# Reading a minibinder interface on ribosomal protein uS15c

Our target is the small ribosomal subunit protein uS15c from Cycas taitungensis.

Target sequence: MPKNSPIRSSLILKERRRSVESQIYHLTDRILRLTHHLELHRRDYSSQRGLWQILGKRKRLLVYLSKRNRPRYEDLIGQLSIRGLKIR

Starting binder: SLSELAERLMDAPQRLVKALLLYLQARGGGSPEGRRLRREYRRAKREYRRQVRRFQAAAEAAQ

Here is the predicted structure of the unmutated complex.
Amino acid sequence: MPKNSPIRSSLILKERRRSVESQIYHLTDRILRLTHHLELHRRDYSSQRGLWQILGKRKRLLVYLSKRNRPRYEDLIGQLSIRGLKIR
Amino acid sequence: SLSELAERLMDAPQRLVKALLLYLQARGGGSPEGRRLRREYRRAKREYRRQVRRFQAAAEAAQ
Repeated sequence: MPKNSPIRSSLILKERRRSVESQIYHLTDRILRLTHHLELHRRDYSSQRGLWQILGKRKRLLVYLSKRNRPRYEDLIGQLSIRGLKIR
Repeated sequence: SLSELAERLMDAPQRLVKALLLYLQARGGGSPEGRRLRREYRRAKREYRRQVRRFQAAAEAAQ
């Protein structure tokens, strides 16, 4: 989905806050897909390195959210944990 | 508390992925080192699932 909407300073600030949660969701989806991929392609070292990197980024964003809005952080953690249980 | 469980849940995914990556990097999966890393990965999976269940139960109780 391309981002074609006009951007204002306040809209950019709003997008950055939602972007934190959206980034966490996106990174989680990538982690799940890379985990499954690596179970099938065990010697894909580039993907292993990528998984390491996005795990670190995801943790940093989660720490940031936990300090800014604890209830939203806890709700998001619950959703992410449910998705993690779906990994085979 | 819910906050404590959330903190533990943050650690569980990191340990799970680290254990997976260490296991995938091990040569000779049948070697003692390979078998140890496989057990640690399986343990990390069980712990991750346990922490998710604990968090879900606590979050539901807090509703």

Every structure and outcome here is a computed prediction, and none has been tested by experiment.

## Hydrophobic side chains and their neighbors

We begin with Met10→Val + Leu24→Phe, in the binder's first helix, and this mutant is predicted to bind more weakly than the start. Met10 originally rests against target Leu62 and Tyr73, and Leu24 against target Leu38 and Arg42. The mutant cannot be placed reliably. Valine may be too short or phenylalanine too bulky, but we cannot separate the two.

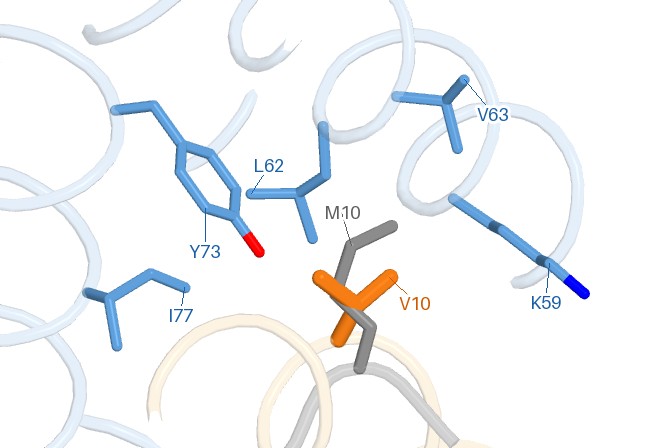
Met10→Val, with the old side chain gray, the new one orange, and target residues including Leu62 and Tyr73 blue. These views use one predicted model apiece and draw its polar contacts as dashes; a bond that most other predictions lack is treated as absent in the text.

Now take Leu24→Asp, which is computed to be strongly unfavorable. No dependable binding arrangement emerges, plausibly because a short, charged side chain cannot replace leucine against target Leu38, even with the target's positive Arg42 nearby.

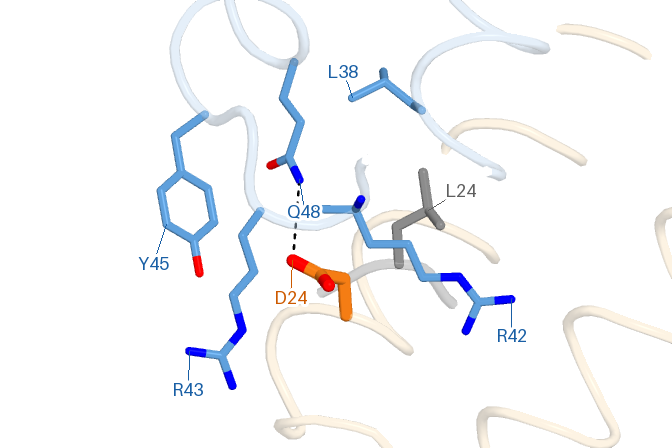
Leu24→Asp beside target Leu38, Arg42 and Gln48.

Gln14→Trp + Tyr23→Asp is predicted to destabilize the complex greatly. In the starting first helix, Gln14 lies against target Leu55, while Tyr23 both leans on target Arg42 and hydrogen-bonds to it. The mutant's position is uncertain, so crowding by tryptophan and loss of the tyrosine ring both remain possible causes.

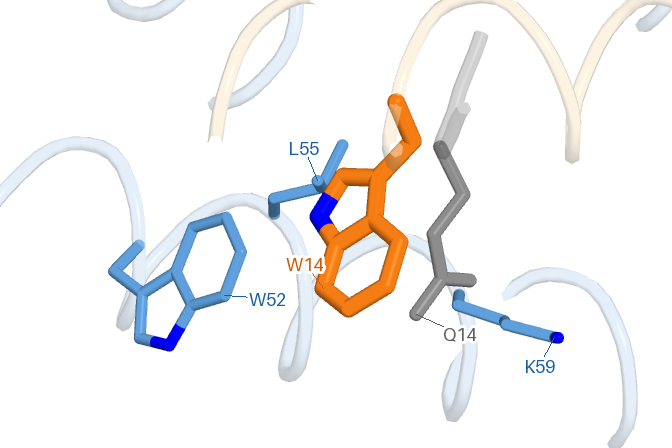
Gln14→Trp, overlaid on the earlier pose, near target Trp52, Leu55 and Lys59.

With Leu21→Tyr + Phe55→Asp, the binder is predicted to bind more weakly. Leu21 nestles among target Gln48, Leu51 and Trp52, and Phe55, on the binder's second helix, covers target Glu74, Ile77 and Gly78. Both edits add polarity where nonpolar side chains sat, which may be the cost, though we lack a trustworthy structure. The start remains the running best.

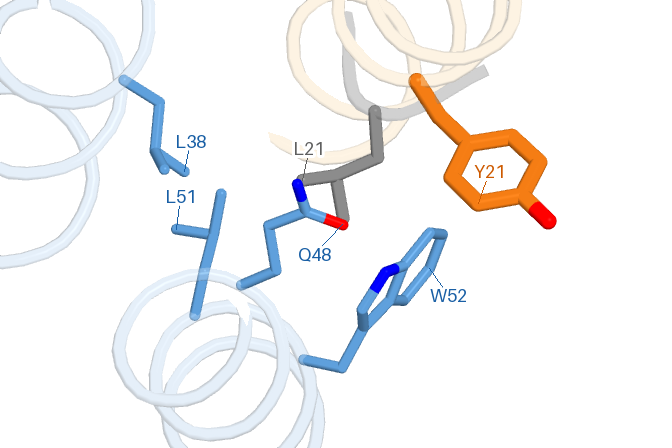
Leu21→Tyr among target Gln48, Leu51 and Trp52.

Next comes Val17→Pro + Leu21→Ile, which is computed to be favorable and becomes the running best. Pro17 keeps valine's contacts with target Leu51 and Leu55 and adds Ile31, while Ile21 holds target Leu51 and Trp52 but gives up Gln48. Elsewhere, binder Gln14 trades its packing for hydrogen bonds to target Arg58 and the Leu55 backbone, and binder Leu24 loses target Leu38. Proline usually strains a helix, so perhaps a shift in seating compensates here, but neither edit can take the credit alone.

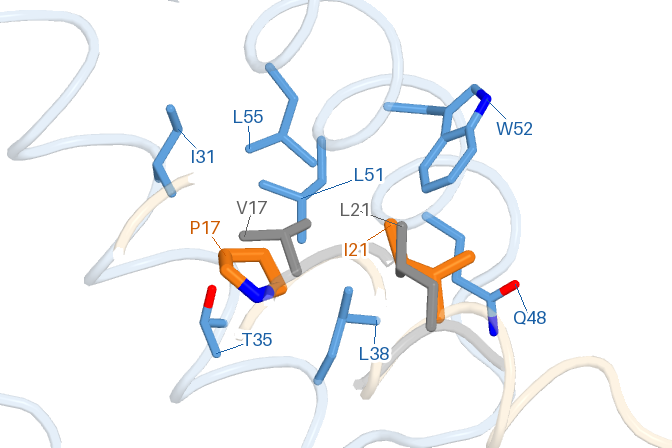
Val17→Pro + Leu21→Ile facing target Ile31, Leu51, Trp52 and Leu55.

## Position 55 and the far end of the first helix

Phe55→Asn is predicted to destabilize the complex. In the running best, the ring lies on target Ser81 and Ile82, whereas asparagine only grazes Ser81. A small polar side chain apparently cannot cover this patch.

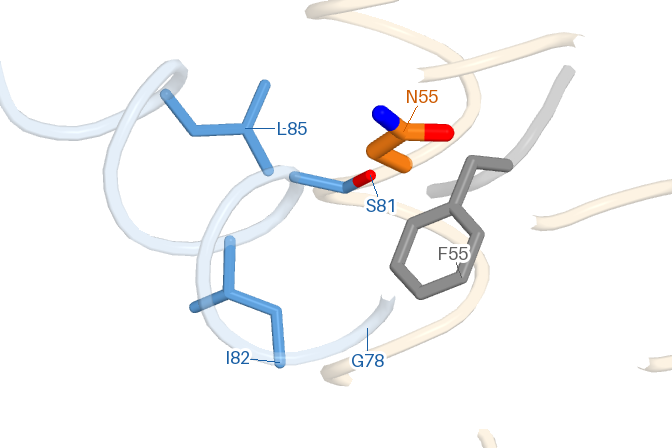
Phe55→Asn near target Ser81, Ile82 and Leu85.

What about Leu20→Asp? This mutant is predicted to bind far more weakly. Leucine sits against target Thr35 and Leu38, and with aspartate there is no reliable placement. Burying a charge is expensive, and the target's nearby Glu39 may add repulsion.

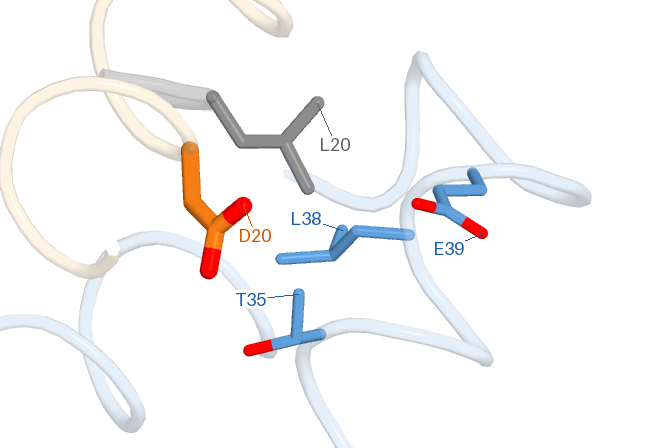
Leu20→Asp, overlaid on the earlier pose, beside target Thr35, Leu38 and Glu39.

Ile21→Leu + Leu24→Ile is predicted to stabilize the complex, so we carry both edits forward. The restored Leu21 regains target Gln48. Where Leu24 was touching only target Arg42, Ile24 also reaches Leu38 and Gln48. Target Trp52 picks up packing from binder Leu22 and a hydrogen bond from binder Gln25. These edits only move a branch within each side chain, which suggests that shape matters here, although their separate contributions are unknown.

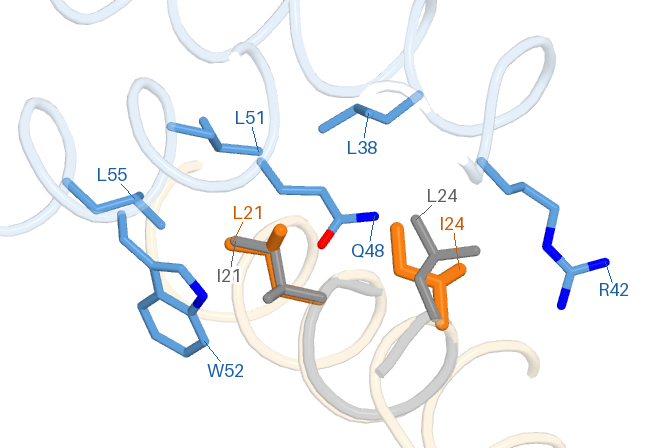
Ile21→Leu + Leu24→Ile against target Leu38, Arg42, Gln48 and Trp52.

Leu22→Pro + Phe55→Leu is computed to be highly unfavorable. Beforehand, Leu22 meets target Trp52 and Phe55 meets target Ser81 and Ile82; afterward, the binder's position is unclear. Proline may distort this turn of the first helix, and leucine may cover less surface than the ring.

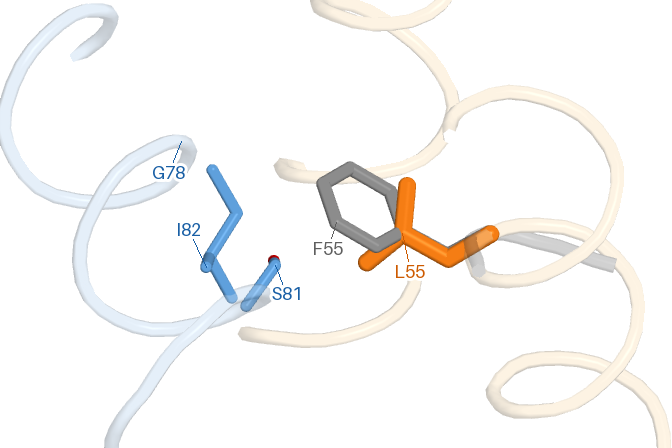
Phe55→Leu, overlaid on the earlier pose, near target Gly78, Ser81 and Ile82.

## The middle of the first helix

With Pro13→Gln, the binder is predicted to bind more tightly, and this mutant becomes the running best. Proline touches target Thr28, Leu32 and Arg58. Glutamine keeps Leu32 and hydrogen-bonds to Arg58, while the backbone of binder Met10 loses its own bond to that arginine. The gain may come from the new bond, a more regular helix, or both.

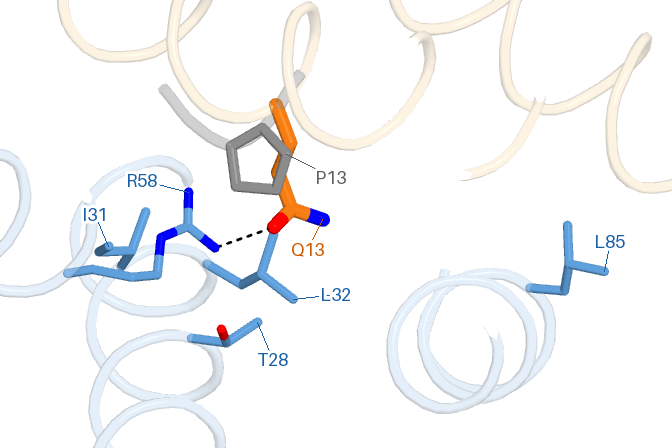
Pro13→Gln beside target Thr28, Leu32 and Arg58.

Turn to Leu21→Asp, which is predicted to destabilize the complex severely. Leucine fills the space among target Gln48, Leu51 and Trp52, and the mutant has no convincing fit. This largely nonpolar site probably cannot repay the cost of stripping water from a carboxylate.

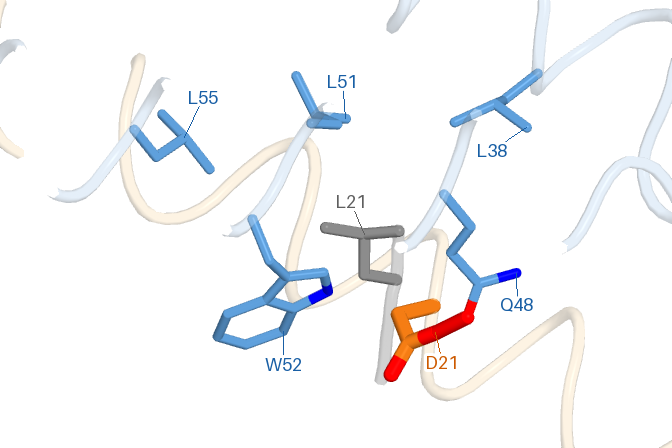
Leu21→Asp among target Gln48, Leu51 and Trp52.

Lys18→Arg is computed to be roughly neutral, so lysine stays. Lysine only brushes target Trp52 and Leu55, while arginine settles against Trp52. The charge is conserved, and the closer contact brings no clear benefit.

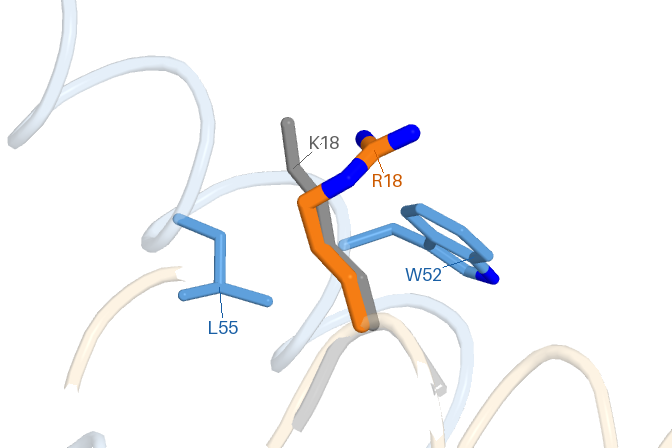
Lys18→Arg next to target Trp52 and Leu55.

## Across both binder helices

The mutant Met10→Trp + Phe55→Leu is predicted to bind more weakly. Tryptophan retains methionine's current partners, target Ile77 and Leu80, and adds Arg58 and Leu62. Leu55, however, keeps only target Leu85, giving up Ser81 and Ile82. Binder Glu7 also loses its salt bridge to target Arg70 and its hydrogen bond to target Tyr73. Those losses may outweigh the added packing, and either edit could be responsible.

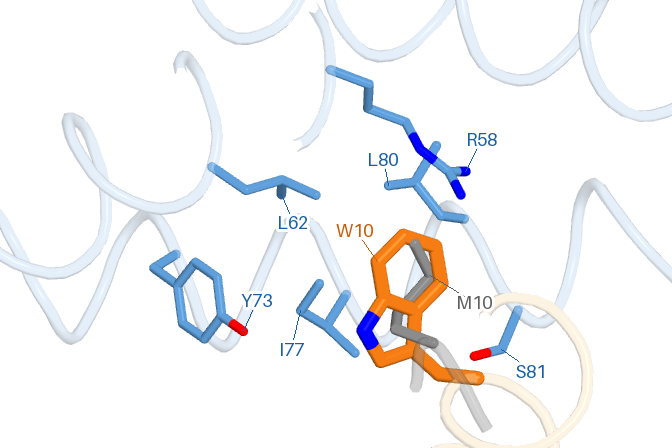
Met10→Trp among target Arg58, Leu62, Ile77 and Leu80.

Leu20→Glu + Phe55→Leu is computed to be very unfavorable. Leu20 spans target Thr35, Leu38 and Glu39, whereas glutamate packs only against Thr35 and brings its negative charge close to Glu39. Binder Leu55 makes no lasting contact. Repulsion would fit the earlier aspartate result at position 20, but losing the ring may contribute too.

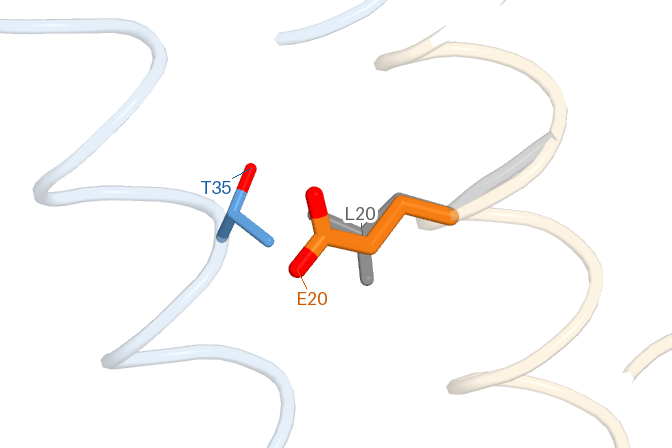
Leu20→Glu near target Thr35, with the old binder overlaid on the new pose.

Consider Gln14→Val, which is predicted to destabilize the complex. Glutamine hydrogen-bonds to target Arg58 and the Leu55 backbone. Valine's side chain cannot form those bonds and scarcely reaches Arg58, and new packing elsewhere apparently does not make up the difference.

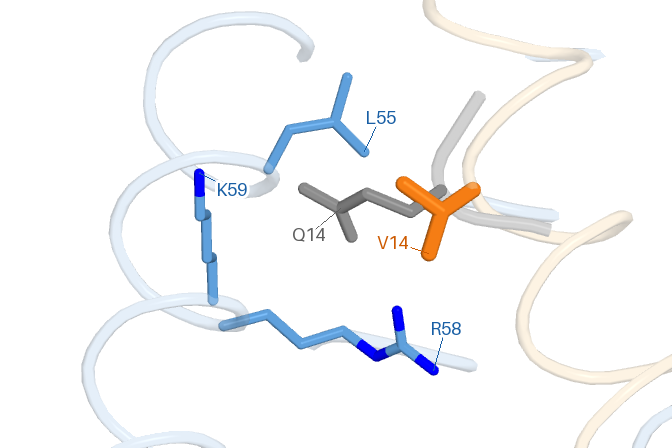
Gln14→Val beside target Leu55, Arg58 and Lys59.

Ala6→Gln + Phe55→Tyr is computed to be unfavorable. Early in the first helix, glutamine keeps alanine's contact with target Ile77 and adds Gly78. Tyrosine holds target Ser81 and Leu85 but loses Ile82. That loss could matter, though the contacts do not settle the cause.

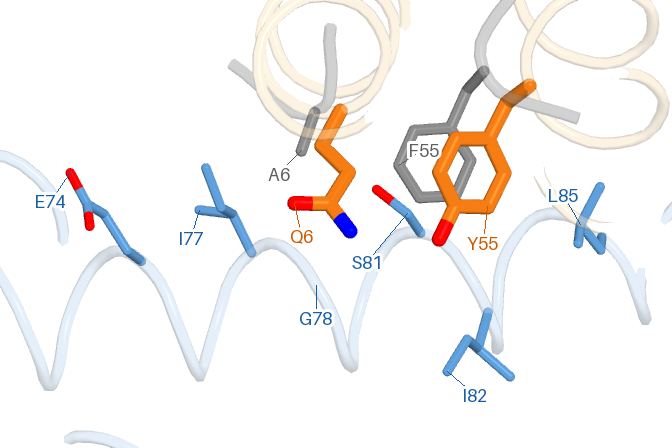
Ala6→Gln + Phe55→Tyr along target Ile77, Gly78, Ser81, Ile82 and Leu85.

## The whole interface

The best design overall differs from the start by Pro13→Gln + Val17→Pro + Leu24→Ile and is predicted to bind far more tightly.

Its sequence: SLSELAERLMDAQQRLPKALLLYIQARGGGSPEGRRLRREYRRAKREYRRQVRRFQAAAEAAQ

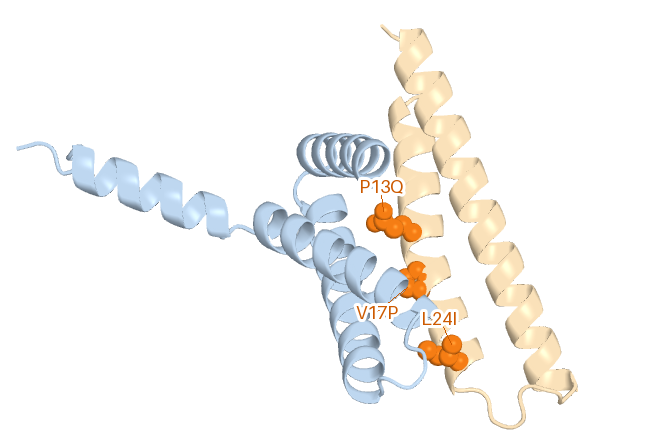
The final complex, with the target pale blue, the binder pale orange, and side chains that differ from the start as orange spheres.

So what does this target want? The predictions favor a nonpolar ridge on the binder's first helix: Leu20 against target Thr35 and Leu38, Leu21 against target Leu51 and Trp52, and Ile24 against target Leu38 and Arg42. Binder Pro17 extends that ridge toward target Leu55, though both it and Ile24 are supported only by paired edits. On the second helix, the predictions favor phenylalanine at position 55, covering target Ser81, Ile82 and Leu85.

Around that packing, they favor glutamines at binder positions 13 and 14 that hydrogen-bond to target Arg58. The best design also retains Met10 against target Ile77 and Leu80, Glu7 paired with target Arg70, and Tyr23 against target Arg42, although no mutant isolates their roles.

Above all, the predictions argue against negative charge at binder positions 20, 21 and 24. They also disfavor trading the binder's Gln14 for valine or its Phe55 for a small polar side chain, and they give no reason to assume that added contact alone improves a design.